Researcher: The target is an EthD family reductase from Sphingomonadaceae, with this sequence: MYAIVGMLKRPPEWSRAQFRSWWLEEHAEIAKKLPGLRRYTVHPPTDAFDAVSGKLEGEPSQDGLAFLWFDDKEAAEAAFASPQGEHDRVTFGRTGVSVIIFGTAESREMLG

The starting design is an 80-residue minibinder: LEELKRLAGQVVSAAMADPQVSREIRNKLYDVEGNIVLGEPAADVRAQARATYDELRASGADAREVFDALDELMDALGRQ

Folding the sequences together gives this model.
């Protein structure tokens, strides 16, 4: 499996609630139509780790984390190059939401 | 056609800016735009846009910019 990982940050004029409403209830409806998409999970960050206190209570630097799973890198590239990928980019581009995107083909189980 | 994509984008932009347009209707307008990008038949997209227009009007929304943009898009779809 190949994963596309997206880290999202809301534009300054949006509240977190406005971003979450758009991201989860509107953008996800578009993004889930990408061809070849096998799994799609979204993870609103709630806390940041405070290394001084050792607690998960700080303000997260990102507003969203998303994982999109495809069979392989070629399937992921084909999905984003497709007309559905174009529509995703166009609708995303209207918002001012910034994103850092990367891909990974490797998963390692480190327990056990 | 690039003109249809531009007109659909105006519809979506107007809908996103108008708080009287419900999330449900915005999602349907995203679908109208998506079907244009995907190259769906103009007559089918026009019917979809008309149905969404009627739903928005029935909601009681005072969404003049959205209605105007939809009218322009539907006119262009009808001239395909």
């Amino acid at each position: 499996m190949y994963a596309i990982v997206g880290m999202l940050k809301r534009p300054p004029e949006w509240s977190r609630a406005q971003f979450r409403s758009w991201w989860l209830e509107e953008h996800a409806e578009i993004a889930k139509k990408l061809p070849g998409l096998r799994r799609y999970t979204v993870h609103p960050p709630t806390d940041a780790f405070d290394a001084v206190s050792g607690k998960l209570e700080g303000e997260p630097s990102q507003d969203g984390l998303a994982f999109l799973w495809f069979d392989d890198k070629e399937a992921a590239e084909a999905a984003f190059a497709s007309p559905q990928g174009e529509h995703d980019r166009v609708t995303f581009g209207r918002t001012g939401v910034s994103v850092i995107i990367f891909g990974t083909a490797e998963s390692r189980e480190m327990l056990g | 056609l690039e003109e249809l994509k531009r007109l659909a984008g105006q519809v979506v932009s107007a809908a996103m800016a108008d708080p009287q347009v419900s999330r449900e209707i915005r999602n349907k307008l995203y679908d109208v735009e998506g079907n244009i990008v995907l190259g769906e038949p103009a007559a089918d997209v026009r019917a979809q846009a008309r149905a969404t227009y009627d739903e928005l009007r029935a909601s009681g929304a005072d969404a003049r910019e959205v209605f105007d943009a939809l009218d322009e898009l539907m006119d262009a779809l009808g001239r395909q």

How does it sit?

Modeller: Its second helix lies across a helical patch of the target, running from Glu25 and Glu26 past Ile30 and Lys33 to Pro83 and His87. Its first helix reaches target Glu86 and Arg94. All structures and outcomes here are computed, not measured, with each effect coming from a comparison of predicted interfaces. Every mutation is made on the best design so far, the template, and judged against it.

Researcher: Binder Lys5, on the first helix, forms a salt bridge with target Glu86. What does K5Y do?

Modeller: Predicted affinity is lower. The variant cannot be placed reliably, so the cause is uncertain, but tyrosine has no positive charge to offer the glutamate.

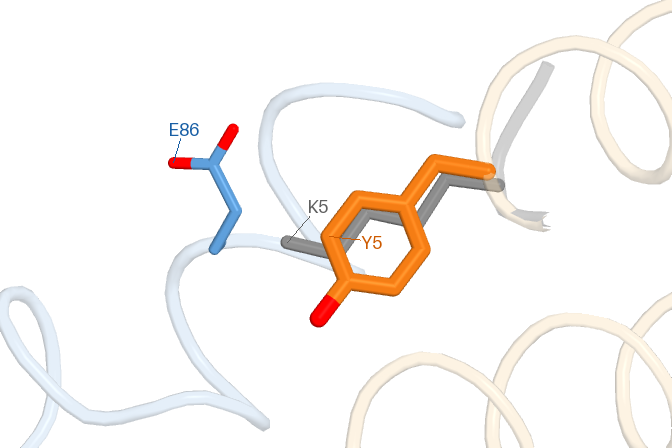
K5Y beside target Glu86, with the old side chain gray, the new one orange and target residues blue. These views use one predicted model apiece and draw its polar contacts as dashes; some don't hold up in repeat predictions, and the text doesn't count them.

Researcher: On the second helix, binder Glu33 packs against and hydrogen-bonds to target His87, and pairs with target Arg94. What about E33F?

Modeller: It is predicted to destabilize the complex greatly, leaving no trustworthy pose. A phenyl ring can supply neither polar interaction, which may be why.

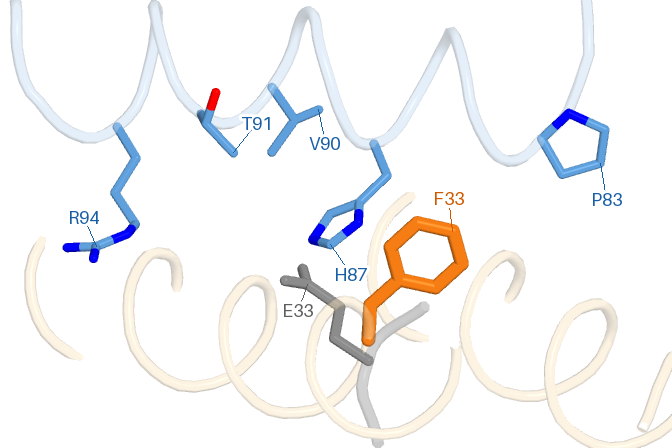
E33F near target His87, Val90, Thr91 and Arg94.

Researcher: V12R replaces a first-helix valine that rests against target Arg94.

Modeller: Predicted affinity decreases sharply. The binding arrangement is unresolved, though a long positive side chain beside the target's arginine would plausibly bring repulsion and crowding.

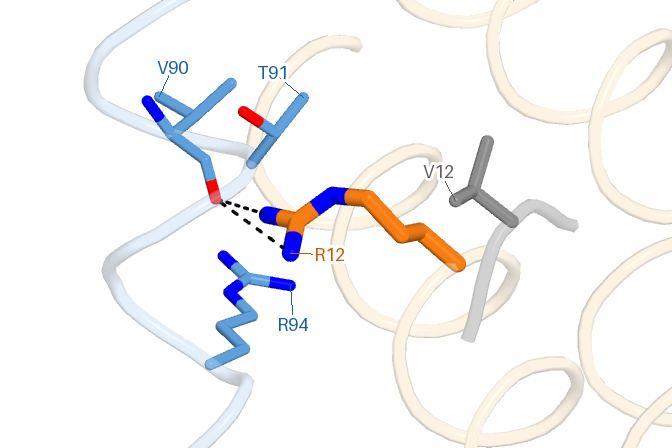
V12R with target Val90, Thr91 and Arg94.

Researcher: Binder Asn27, on the second helix, hydrogen-bonds to the backbone of target Glu25 and packs against Glu26. How does N27S fare?

Modeller: It is expected to hurt. The serine keeps no lasting hold on the target, probably because it is too short. Binder Ser13 gains a hydrogen bond to target Arg94, apparently without making up the loss.

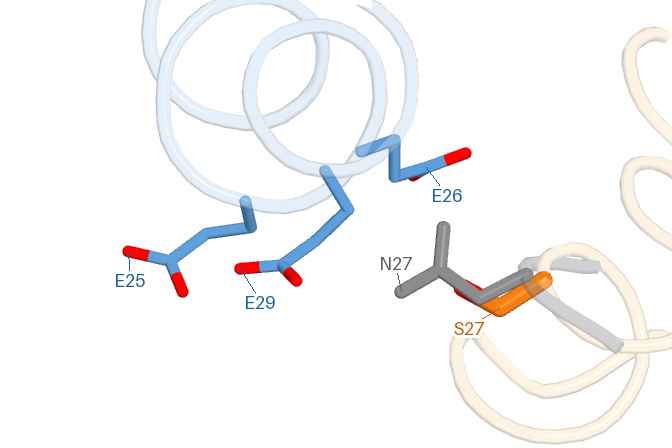
N27S near target Glu25, Glu26 and Glu29.

Researcher: And K5H, at the lysine paired with target Glu86?

Modeller: That is predicted to diminish binding. Histidine only grazes the glutamate. Being shorter and mostly uncharged, it seems a poor substitute in a salt bridge.

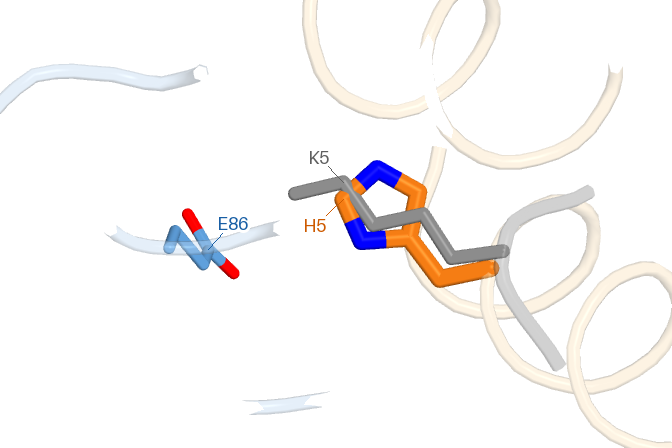
K5H beside target Glu86.

Researcher: Binder Gly34, on the second helix, makes a backbone hydrogen bond to target His87. What happens with G34T?

Modeller: Predicted affinity is far lower, and no dependable pose emerges. Glycine may let the helix approach closely where a branched side chain would get in the way.

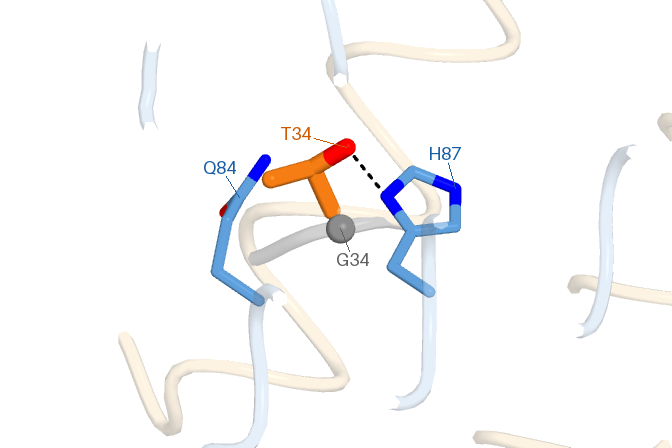
G34T near target Gln84 and His87.

Researcher: What about G34E at that same glycine?

Modeller: Predicted affinity decreases, though less steeply. The glutamate keeps the backbone bond, packs against target His87 and forms a salt bridge with target Lys33, while binder Val37 loses its packing on His87. A flexible side chain may fit more easily than threonine yet still disturb its neighbours.

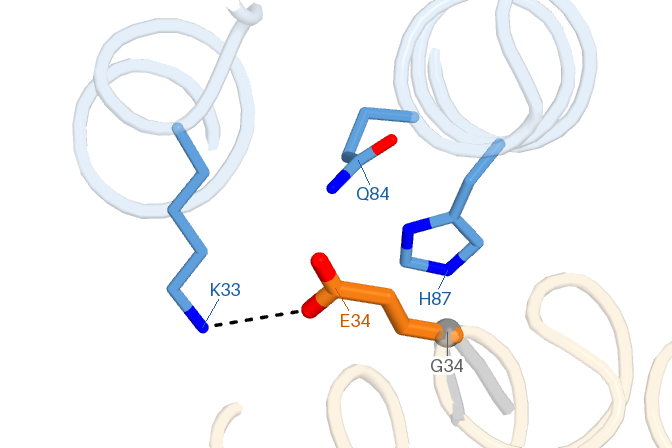
G34E with target Lys33, Gln84 and His87.

Researcher: R26H changes the second-helix arginine that forms a salt bridge with target Glu26.

Modeller: The mutation is predicted to destabilize the complex. The variant's placement is doubtful, but histidine likely lacks the reach and steady charge for that pairing.

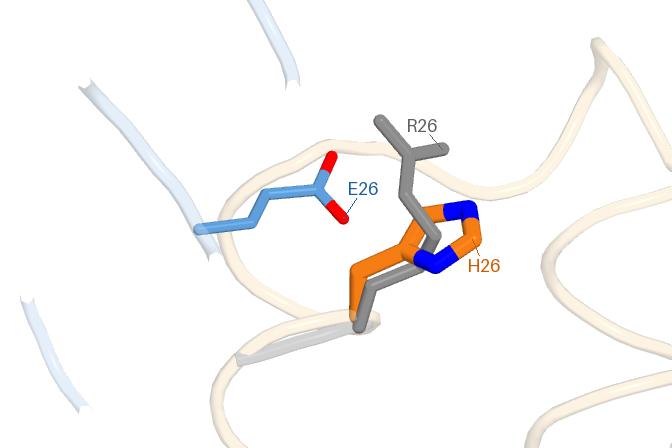
R26H beside target Glu26.

Researcher: How about N27D, at the asparagine touching target Glu25 and Glu26?

Modeller: Predicted affinity is lower, with no convincing pose to inspect. Aspartate has a similar shape, but it gives up the amide hydrogen-bond donor and brings negative charge to an acidic patch, either of which could matter.

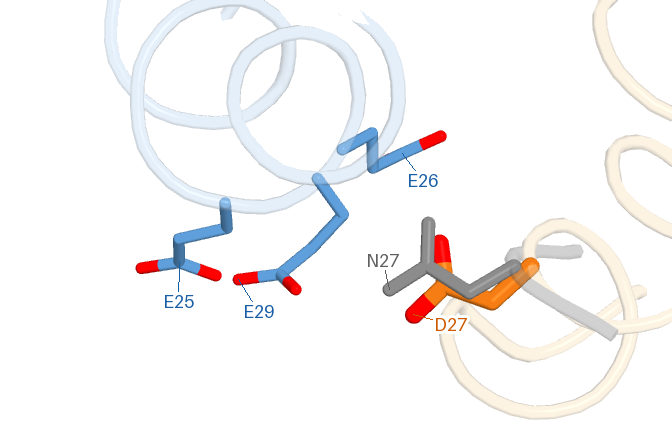
N27D near target Glu25, Glu26 and Glu29.

Researcher: Binder Leu1 sits in a loop at the chain's start, with no stable target contact. What does L1S do?

Modeller: Predicted affinity increases, and this becomes the template. The serine does not engage the target either, so the contacts leave the gain unexplained.

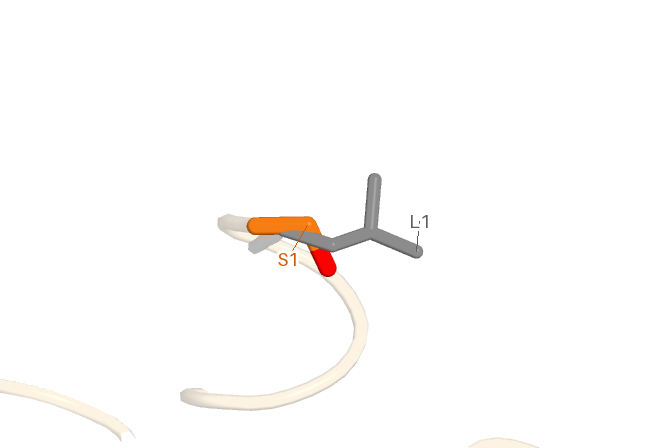
L1S, with no target residue close enough to draw.

Researcher: Binder Arg23, on the second helix, packs against target Glu25 and Glu26. What comes of R23Q?

Modeller: It is predicted to boost binding and is carried forward with L1S. Glutamine retains the packing and adds hydrogen bonds to target Glu26 and to Ser21, including its backbone. The arginine had no salt bridge to lose, and a shorter amide that both donates and accepts seems to fit these partners better.

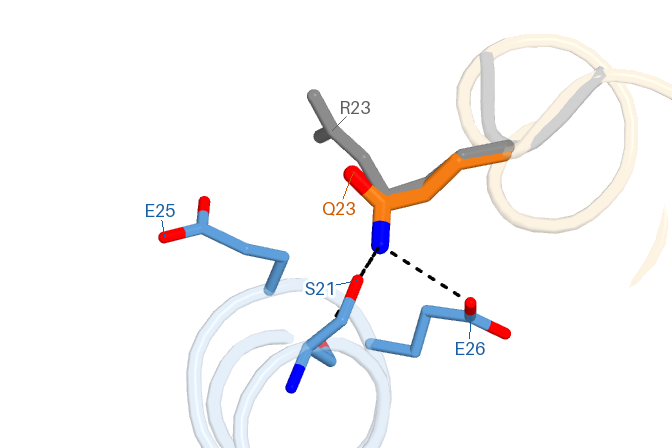
R23Q with target Ser21, Glu25 and Glu26.

Researcher: D31Y replaces the second-helix aspartate that pairs with target Lys33.

Modeller: That is expected to hurt badly. The complex is too uncertain to read contacts from, but trading a small acid for a bulky neutral ring presumably forfeits the salt bridge.

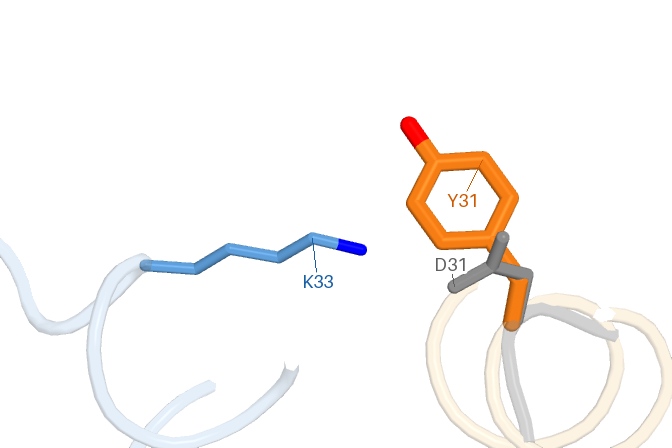
D31Y laid onto the template's pose, beside target Lys33.

Researcher: Binder Tyr30, midway along the second helix, packs against target Glu26 and Ile30, hydrogen-bonds to Glu26, and bonds through its backbone to His87. And Y30Q?

Modeller: Predicted affinity decreases. Glutamine keeps the Ile30 packing and the backbone bond but lets go of target Glu26. Binder Gln23 also loses its bonds to Glu26 and the Ser21 backbone, although binder Met16 now touches target Trp14. The ring and hydroxyl probably span this site in a way glutamine cannot.

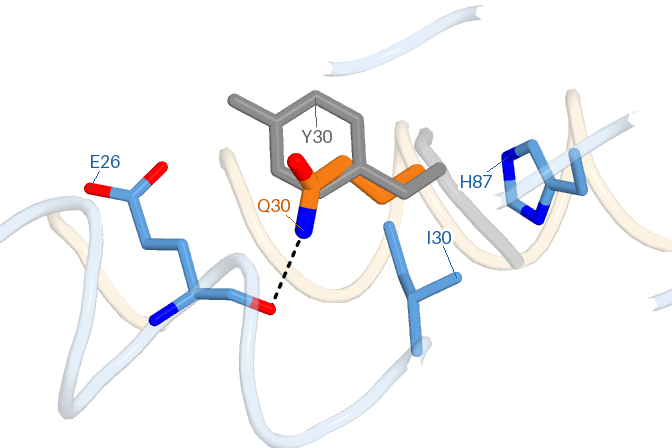
Y30Q with target Glu26, Ile30 and His87.

Researcher: Further along that helix, binder Val37 lies against target Pro83, Glu86 and His87. What does V37I do?

Modeller: It is predicted to stabilize the complex and joins the template. Isoleucine touches the same residues, and its extra carbon may fill the space more snugly. The gain comes even though binder Glu33 loses its hydrogen bond to target His87.

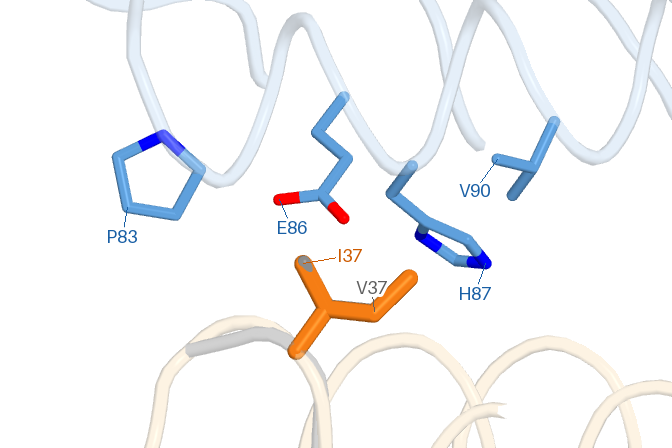
V37I with target Pro83, Glu86, His87 and Val90.

Researcher: In this template, binder Tyr30 also packs against target Thr91. How does Y30Q fare here?

Modeller: Again it is predicted to diminish binding. Contacts with target Ile30 and His87 remain, those with Glu26 and Thr91 go, and binder Met16 picks up target Trp14. Since binder Gln23 keeps its bonds this round, the tyrosine's own contacts look like the main loss.

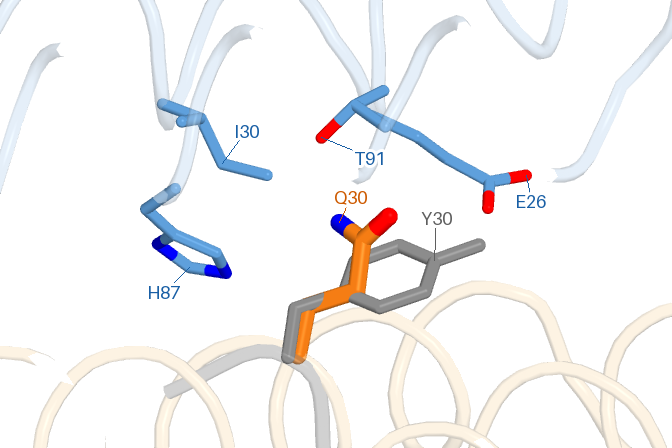
Y30Q with target Glu26, Ile30, His87 and Thr91.

Researcher: Binder Lys5 still pairs with target Glu86. What about K5Y on this template?

Modeller: Predicted affinity is lower here too. The tyrosine hardly brushes Glu86, consistent with this position needing a long, positive side chain.

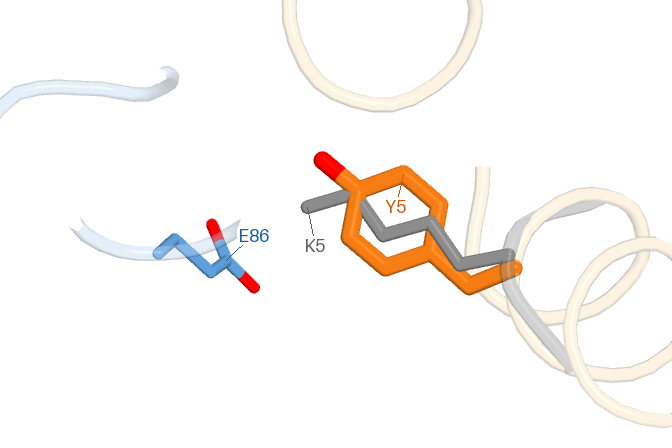
K5Y beside target Glu86.

Researcher: Binder Glu33 now packs against target His87 and keeps its salt bridge with target Arg94. What does E33Q do?

Modeller: Predicted affinity decreases drastically, and the pose becomes unreliable. Glutamine is nearly the same size but neutral. Together with E33F, that suggests the negative charge is what counts.

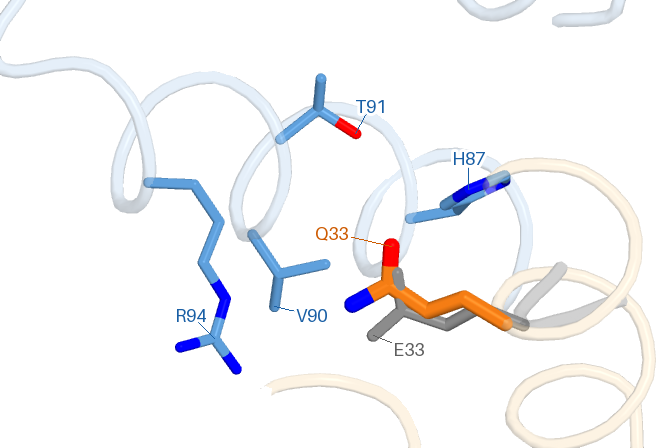
E33Q near target His87, Val90, Thr91 and Arg94.

Researcher: Which design is best overall?

Modeller: The one carrying L1S, R23Q and V37I. Its predicted affinity is far higher than the starting design's, and its interface is modelled with confidence. Its sequence is: SEELKRLAGQVVSAAMADPQVSQEIRNKLYDVEGNIILGEPAADVRAQARATYDELRASGADAREVFDALDELMDALGRQ

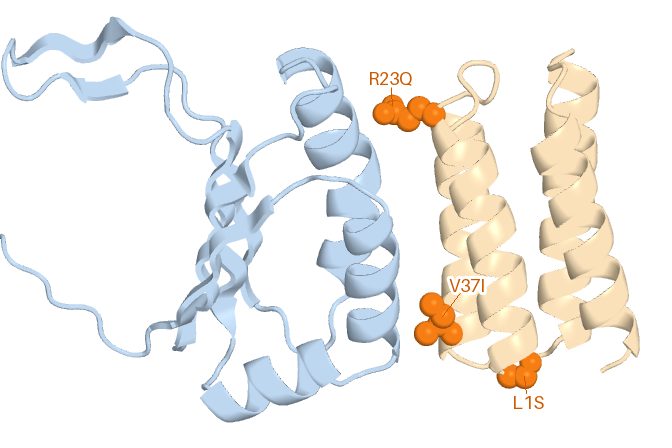
The final complex, with the target pale blue, the binder pale orange and the side chains of L1S, R23Q and V37I as orange spheres.

Researcher: So what does this target want from a binder?

Modeller: The predictions favor matched charges: binder Glu33 facing target Arg94, binder Asp31 facing target Lys33, and binder Lys5 and Arg26 facing target Glu86 and Glu26. The two acids look especially sensitive, although their replacements give uncertain structures.

Around target Ser21, Glu25 and Glu26, they favor hydrogen-bonding amides, as in binder Gln23 and Asn27, with binder Tyr30 bridging from target Glu26 to Ile30 and Thr91. Nonpolar packing completes the interface: binder Ile37 against target Pro83 and His87, and binder Val12 against target Arg94. Binder Leu38 and Met16 pack alongside them but are untested. Serine is preferred to leucine at the binder's first position, for no evident reason.

The changes they disfavor are neutralizing the salt bridges, putting arginine at binder position 12, shortening or acidifying binder Asn27, swapping binder Tyr30 for glutamine, and adding bulk at binder Gly34, even when it brings a new salt bridge.